User: The target is the addiction module toxin RelE from Alphaproteobacteria.

Target sequence: MAEVVWSRRALSDLFAIRAYIGQFSPLAAQRMARRLRVAGDSLVNHPDRGRLVTATIRELVVISPYIIRYQITGDRVNVIRIRHAAQL

Starting antibody Fv, numbered sequentially along each chain: VH: QVQLQQSGPRLVRPSQTLSLTCAISGDSVSSRKAFWSWIRQSPSRGLEWLGRTLVAYEGKNDYAVSVKSRITVNPDTSRNQFTLQLNSVTPEDTALYYCARGKPTPLSSLTYFDYWGQGTLVTVSS VL: QSALTQPASVSGSPGQSITISCTGTSSNIDDDDSVSWYQQHPDKAPKVLLYETSKRPSGVSSRFSGSKSGNTASLTISGLQAEDQADYHCSSDDDDGDVVFGGGTKLTVL

Predicted complex (target, then binder):
Amino acid sequence: MAEVVWSRRALSDLFAIRAYIGQFSPLAAQRMARRLRVAGDSLVNHPDRGRLVTATIRELVVISPYIIRYQITGDRVNVIRIRHAAQL
Amino acid sequence: QVQLQQSGPRLVRPSQTLSLTCAISGDSVSSRKAFWSWIRQSPSRGLEWLGRTLVAYEGKNDYAVSVKSRITVNPDTSRNQFTLQLNSVTPEDTALYYCARGKPTPLSSLTYFDYWGQGTLVTVSS
Amino acid sequence: QSALTQPASVSGSPGQSITISCTGTSSNIDDDDSVSWYQQHPDKAPKVLLYETSKRPSGVSSRFSGSKSGNTASLTISGLQAEDQADYHCSSDDDDGDVVFGGGTKLTVL
Repeated sequence: MAEVVWSRRALSDLFAIRAYIGQFSPLAAQRMARRLRVAGDSLVNHPDRGRLVTATIRELVVISPYIIRYQITGDRVNVIRIRHAAQL
Repeated sequence: QVQLQQSGPRLVRPSQTLSLTCAISGDSVSSRKAFWSWIRQSPSRGLEWLGRTLVAYEGKNDYAVSVKSRITVNPDTSRNQFTLQLNSVTPEDTALYYCARGKPTPLSSLTYFDYWGQGTLVTVSS
Repeated sequence: QSALTQPASVSGSPGQSITISCTGTSSNIDDDDSVSWYQQHPDKAPKVLLYETSKRPSGVSSRFSGSKSGNTASLTISGLQAEDQADYHCSSDDDDGDVVFGGGTKLTVL
């Protein structure tokens, strides 16, 4: 029963993504922000389903081109970044 | 062309509130395409980001850790401007203050400031 | 909060290329972070030169280029001109979501 916590940086990433998409469509921006938030919050269930990228950092690929980066610390899931796949 | 025009007092006494205004032309403070920030510059600290407002996104504000207990950034959509209020100032708050427009990018970055105000040198002194 | 380290000054002659470094820690410049660069002439507001590490806004000369490797971003100015004499600042987001700036680099064109 993990608690999902969003870091300030992860929330800032979410706002930046919403602002970027909003240049083209305010409705699409709202939908994407909701989808990303829901996907991150869903990590309360089966939190180890993201791929390992380091010993402690996992990535959930749910909505191209965005990737949710998180860590599991005890009974808590920490969402630490939302990144664009092109940054790889 | 976007322009940011700053106004406000240039001398503030210690313990009082520093208040500055940034008037926007060529864009809207409520634009979904921009973030509106305050940044200051001093010889001892260089450039220092203070905070931003995200009017189009539920009025969210985001403040630098170092000042978040003292700062407020307020949008005014009717006048197409935004303000800085910094409470309880000390001489350490003496700086050249800028407002700036931040632009969103596809790489989830909020560090891109493409338009800046002219700057207001604020002195905090008795 | 000045977690980005820049050299205090660099110099070069007209026509040369120079590079200004910006070094952070894993908490503010890593593989995932983008860096922006600003030019500031005396008594003027900063002007953006590069964003997303290497992208130039419209109107910025192709003489300005950027790269990043590990925790270090670099601004390269080729074909130095007298007008390039200015202060240069790098910027990134830190792990708290704050925007952070380097201490600045004074470029002298000799």

Reply: Every structure and binding outcome here is a prediction from modelled complexes, not a measurement.

User: With H: and L: marking the antibody's heavy and light chains, and target residues unprefixed, what does S to G at position H:109, in CDR-H3, do?

Reply: It underperforms the starting design in silico, so the start remains the baseline. Serine and glycine both only graze A16, but neighbouring H:S108 loses its packing against D13. Glycine may make the loop too flexible to hold that contact.

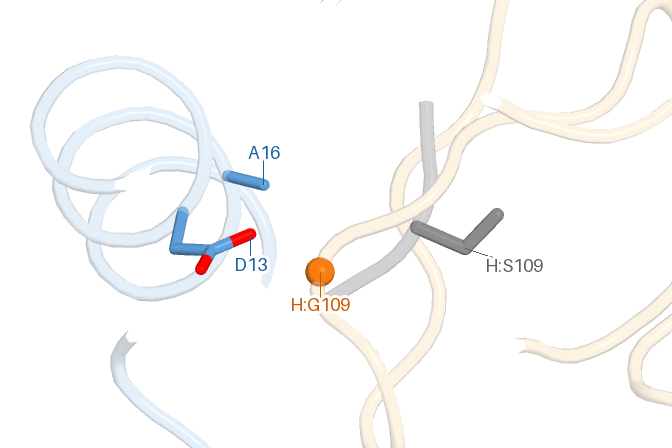
S to G at position H:109 near D13 and A16, with the old side chain gray, the new one orange and target residues blue. Each close-up shows one of several predicted models, with close polar atoms joined by dashes; the description keeps to bonds found in a majority of the models.

User: What about D to P at position L:95, in CDR-L3?

Reply: That is a predicted loss, and the baseline stays. The aspartate brushes R9, while the proline candidate has no reliable pose. Proline could distort the backbone, but there are no contacts to confirm this.

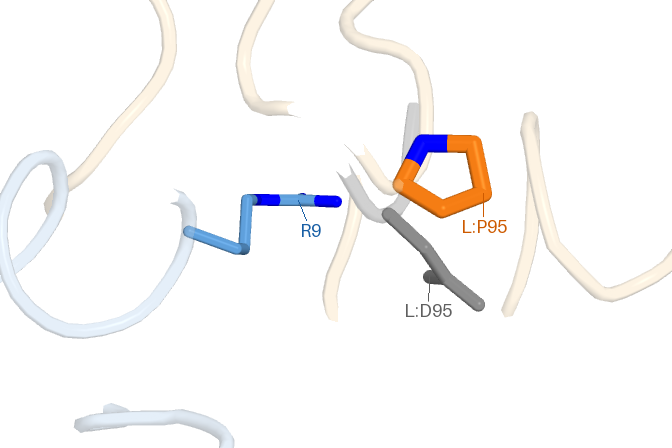
D to P at position L:95, with target R9.

User: And S to I at position H:109?

Reply: This candidate underperforms in silico and is dropped. Serine lies at the edge of A16, and with isoleucine the complex cannot be placed confidently. A branched side chain may fit poorly here, though the cause is uncertain.

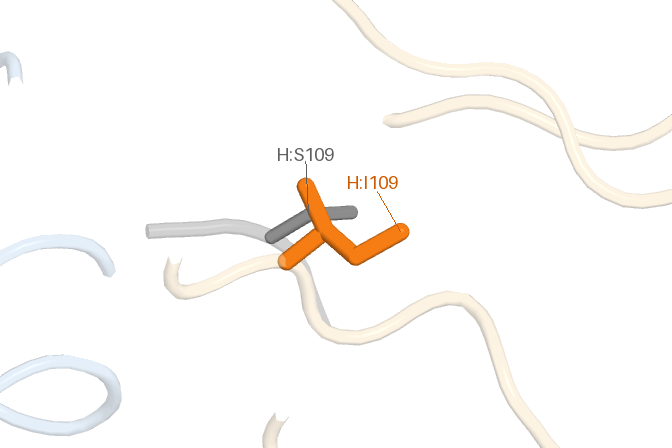
S to I at position H:109, with no target residue near enough to draw.

User: How does D to I at position L:93, in CDR-L3, fare?

Reply: The modelled interface improves, making this the baseline. Aspartate hardly reaches R9, whereas isoleucine rests against it. H:S109 now hydrogen-bonds to R9 and D13, and H:F35 meets F15, although H:S108 leaves D13. Arginine has a hydrocarbon stem as well as a charged tip, so a nonpolar neighbour may suit it and help settle the surrounding loops.

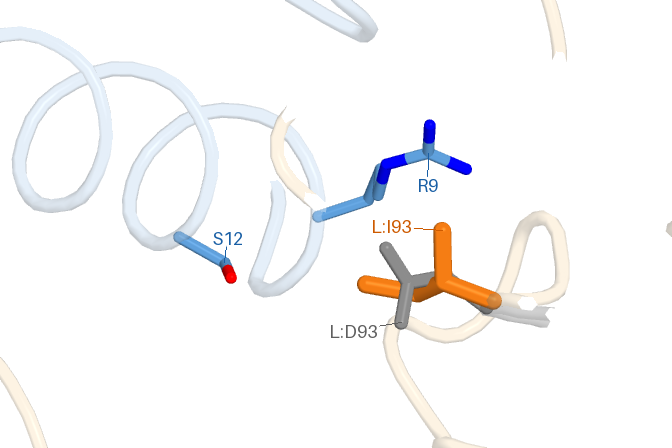
D to I at position L:93, with target R9 and S12.

User: What follows from R to H at position H:52, in CDR-H2?

Reply: A large predicted loss, so arginine stays. It hydrogen-bonds to S12, while histidine makes no lasting target contact, probably because it is too short. The backbone hydrogen bond between H:L107 and Q87 also goes, as does the packing of H:S109 against D13.

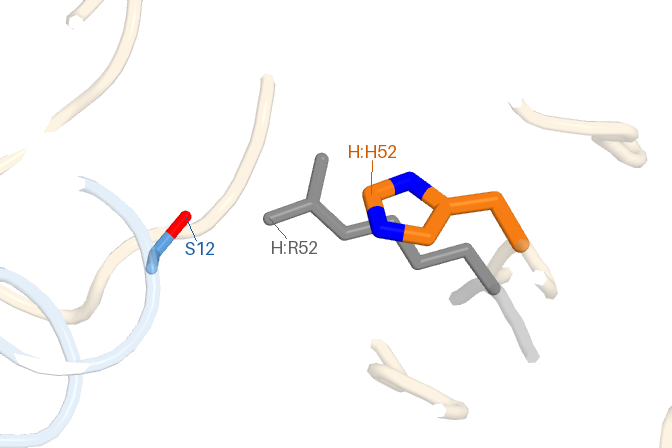
R to H at position H:52, with target S12.

User: What about R to V at position H:32, in CDR-H1?

Reply: It outperforms the baseline in silico and takes its place. The arginine sits close to R18, positive against positive, whereas valine just skims A19. Relief of that repulsion probably explains the gain, which comes despite H:L107 and L:D32 losing backbone hydrogen bonds with Q87.

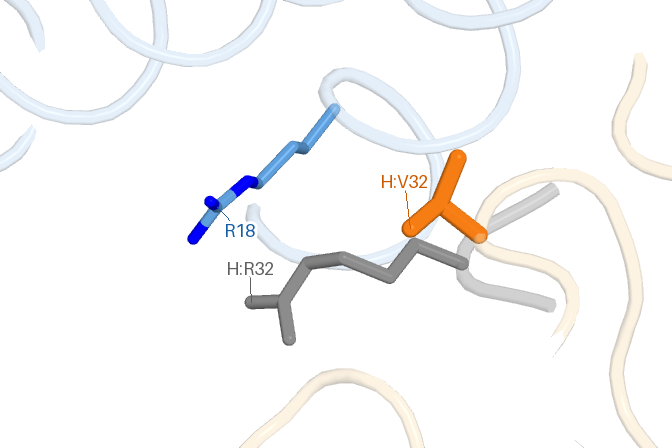
R to V at position H:32, with target R18.

User: And D to T at position L:33, in CDR-L1?

Reply: The prediction is essentially unchanged, and the baseline keeps aspartate. Its salt bridges to R9 and R81 give way to faint contacts with those residues and Q87. However, L:D30 picks up R81 and L:D95 switches from R9 to R81, so nearby acids appear to compensate.

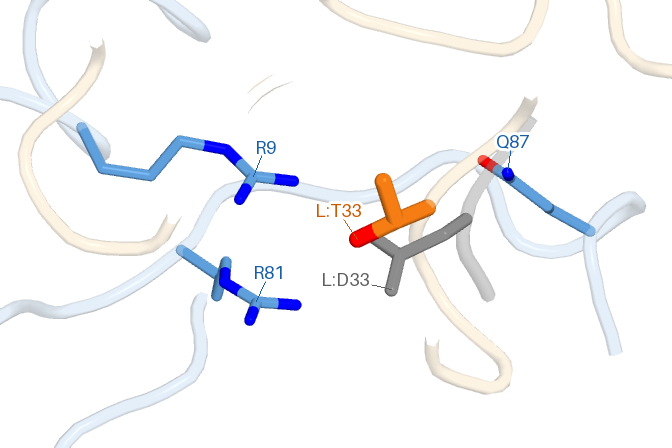
D to T at position L:33, with target R9, R81 and Q87.

User: How does P to I at position H:104, in CDR-H3, compare?

Reply: The modelled interface deteriorates, so proline is retained. Proline lies against A19 and Y20, isoleucine against Y20 alone. H:V32 gains Q23 and H:S108 gains D13 and I17, but H:F35 comes away from A16 and A19, and H:K33 from G22. The rigid ring may seat the heavy-chain loops better on this helix.

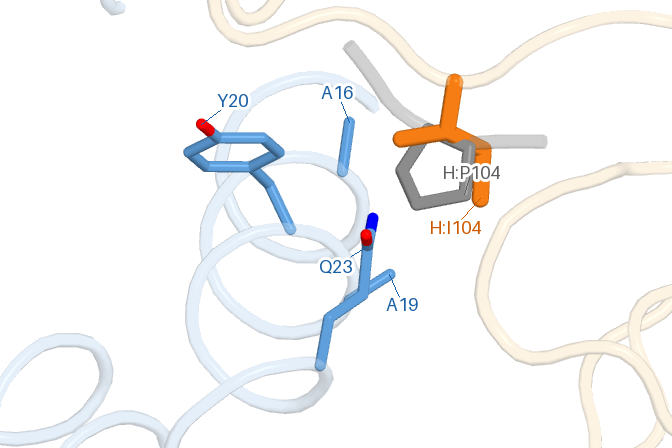
P to I at position H:104, with target A16, A19, Y20 and Q23.

User: What does F to I at position H:35, in CDR-H1, do?

Reply: It gives a predicted loss and is set aside. Phenylalanine spans F15, A16 and A19, while isoleucine scarcely reaches A19. Hydrogen bonds from H:S109 to R9 and L:G97 to R8 disappear too. Covering this patch seems to take a broad ring, beyond hydrophobicity alone.

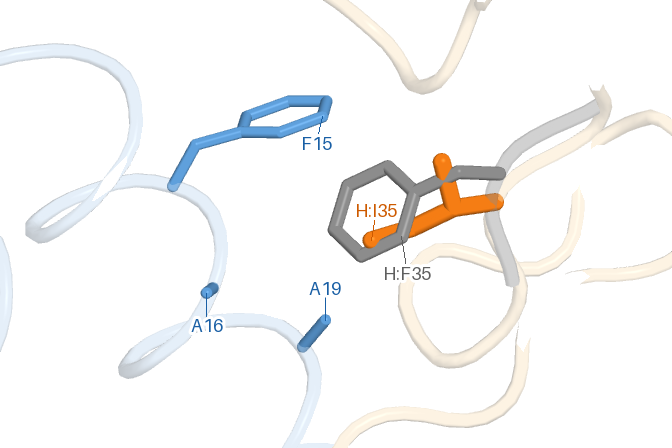
F to I at position H:35, with target F15, A16 and A19.

User: And S to R at position H:109?

Reply: The candidate underperforms by a wide margin in silico, and serine stays. In this baseline, serine nestles against D13 and hydrogen-bonds to it and R9. Arginine yields no dependable pose, so crowding or repulsion from R9 is only a plausible explanation.

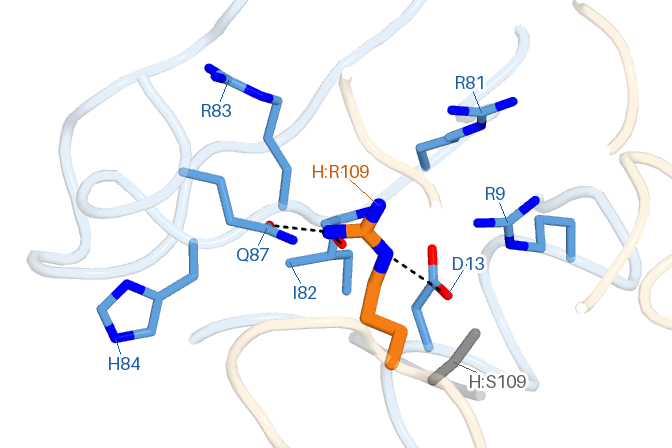
S to R at position H:109, with target residues including R9, D13, R81 and R83.

User: What about V to A at position H:32?

Reply: There is no clear predicted change, so valine remains. Both side chains merely brush A19. This supports the idea that removing arginine matters more here than any packing valine supplies.

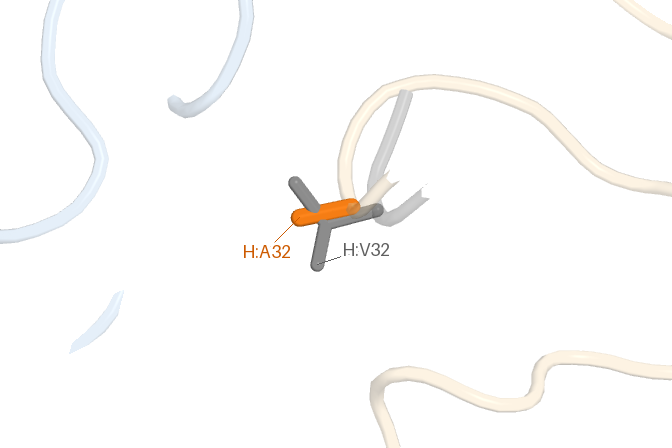
V to A at position H:32, with no target residue close enough to show.

User: How does E to S at position H:58, in CDR-H2, fare?

Reply: It comes out about level in silico, and glutamate is kept. Neither residue holds a consistent target contact, so the replacement apparently has little to disturb.

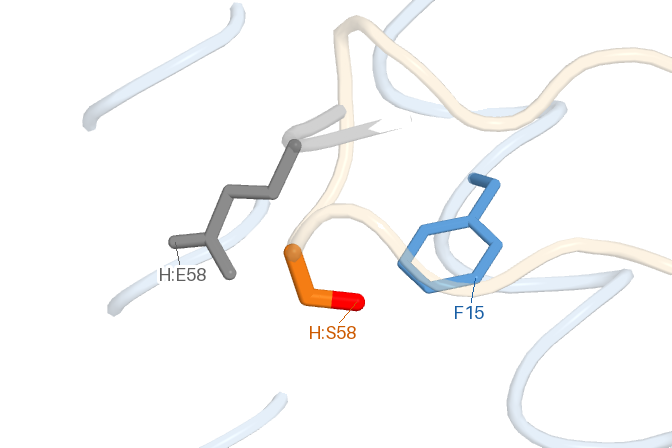
E to S at position H:58, with target F15.

User: What happens with I to W at position L:93?

Reply: The modelled interface deteriorates, leaving isoleucine in place. Tryptophan keeps the R9 contact and extends to S12, while hydrogen bonds form between H:D62 and S12 and between L:D32 and Q87. Yet R9 loses its hydrogen bond with H:S109 and its salt bridge with L:D95. The bulky ring may disrupt the polar network around R9 at a cost the new contacts cannot repay.

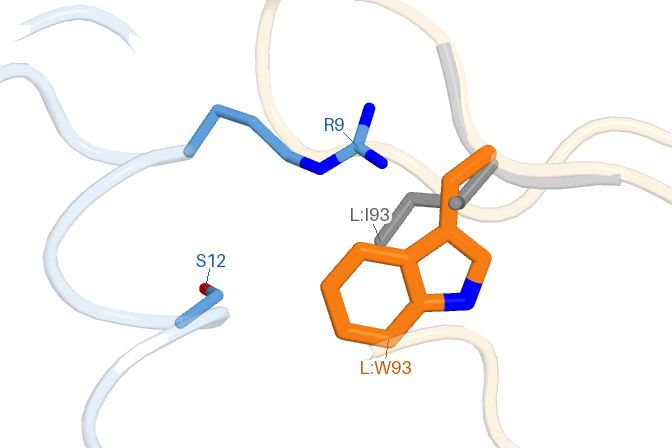
I to W at position L:93, with target R9 and S12.

User: And D to Y at position L:32, in CDR-L1?

Reply: The predicted loss is large, and the baseline stands. Aspartate forms salt bridges with R69, R81 and R83 on the target's strands. Tyrosine lies against R81 and R83 and hydrogen-bonds to R81, but offers no countercharge. L:D33 also loses its bridges to R9 and R81, and L:D95 its bridge to R9, suggesting that L:D32 anchors the whole acidic patch.

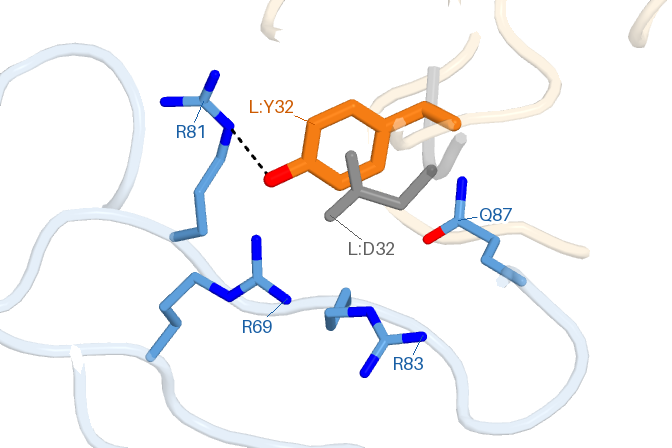
D to Y at position L:32, with target R69, R81, R83 and Q87.

User: What about K to Y at position H:60, in CDR-H2?

Reply: This replacement brings a predicted gain and joins the baseline. Lysine has no stable partner, whereas tyrosine packs against L11 and F15, probably covering more of the helix's nonpolar surface. Elsewhere, L:D32 regains a backbone hydrogen bond with Q87, and L:D95 loses its salt bridge to R9.

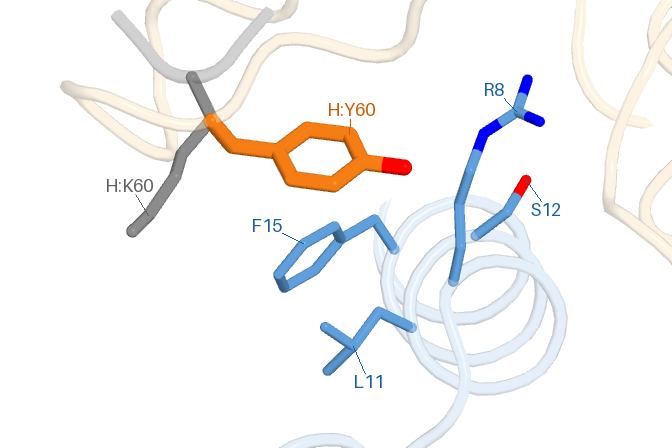
K to Y at position H:60, with target R8, L11, S12 and F15.

User: How does R to N at position H:52 compare?

Reply: It underperforms in silico and is not kept. Like histidine, asparagine loses the S12 hydrogen bond, again suggesting that reach matters. H:Y57 leaves F15, and L:D32 loses a backbone hydrogen bond with R81. New salt bridges from H:E58 to R18 and L:D95 to R9 apparently cannot compensate.

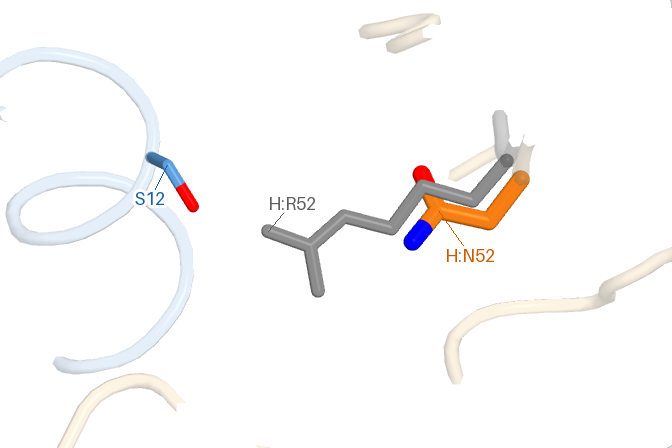
R to N at position H:52, with target S12.

User: What does S to K at position H:109 do?

Reply: A predicted loss results, so serine is retained. Lysine contacts D13 and A16 and hydrogen-bonds to the I82 backbone, but gives up serine's hydrogen bonds to R9 and D13. Salt bridges to R18 and R81 appear elsewhere, while H:Y57 leaves F15. Taken with glycine, isoleucine and arginine, this suggests a site suited to a small hydroxyl side chain.

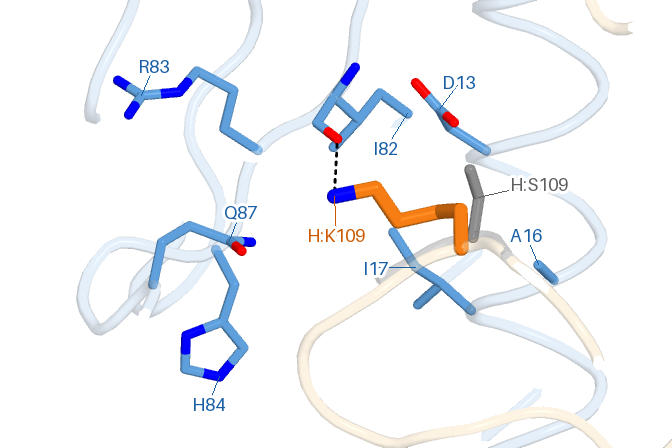
S to K at position H:109, with target residues including D13, A16 and I82.

User: And Y to E at position H:57, in CDR-H2?

Reply: The modelled interface improves, and this candidate becomes the baseline. Tyrosine rests against F15 and R18 and hydrogen-bonds to R18, while glutamate forms a salt bridge with that arginine. H:P104 also gains Q23, and L:D32 bridges to R81. Charge pairing seems to outweigh the lost packing, perhaps because other residues already cover F15.

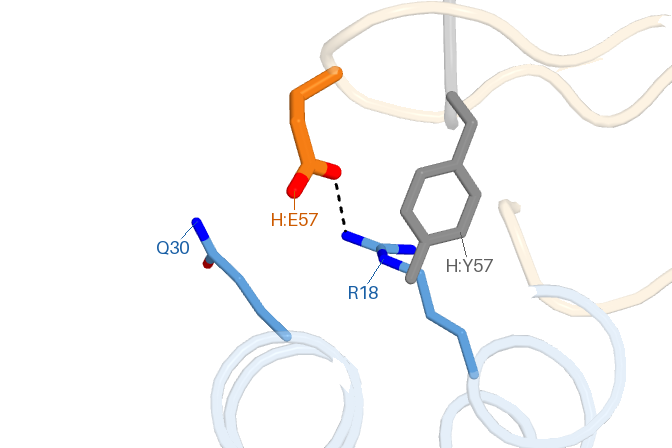
Y to E at position H:57, with target R18 and Q30 and the old binder overlaid on the new pose.

User: Which design is best overall?

Reply: The one combining D to I at position L:93, R to V at position H:32, K to Y at position H:60 and Y to E at position H:57. It far outperforms the start in silico, and its interface is confidently predicted.

Its sequence: VH: QVQLQQSGPRLVRPSQTLSLTCAISGDSVSSVKAFWSWIRQSPSRGLEWLGRTLVAEEGYNDYAVSVKSRITVNPDTSRNQFTLQLNSVTPEDTALYYCARGKPTPLSSLTYFDYWGQGTLVTVSS VL: QSALTQPASVSGSPGQSITISCTGTSSNIDDDDSVSWYQQHPDKAPKVLLYETSKRPSGVSSRFSGSKSGNTASLTISGLQAEDQADYHCSSIDDDGDVVFGGGTKLTVL

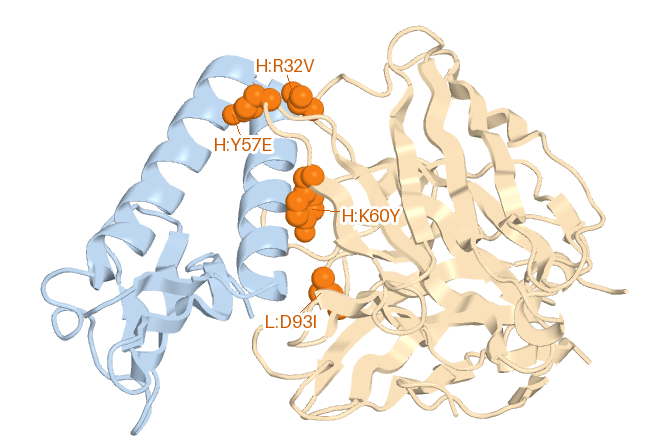
The whole final complex, with the target pale blue, the binder pale orange and side chains that differ from the start as orange spheres.

User: What does this target want from a binder?

Reply: The predictions favor acids facing its arginines: L:D32 at R69 and R81, H:D62 and L:D98 at R8, and H:E57 at R18. R9 is served by mid-sized, nonpolar L:I93, and CDR-L3 adds backbone hydrogen bonds with R8 and R9.

Along the helix, they favor aromatic rings at H:35 and H:60 over L11, F15 and A16, and proline at H:104 against A19, Y20 and Q23. The polar sites appear sensitive to length, with long H:R52 reaching S12 and small H:S109 bonding to R9 and D13. A small neutral residue suits H:32, while threonine at L:33 and serine at H:58 are tolerated in the baseline where they are tried.

The predictions argue against positive charge beside R18, trading the acid at L:32 for a ring, shortening H:52, removing the rings at H:35 or H:104, oversizing L:93, putting proline at L:95, and replacing the serine at H:109.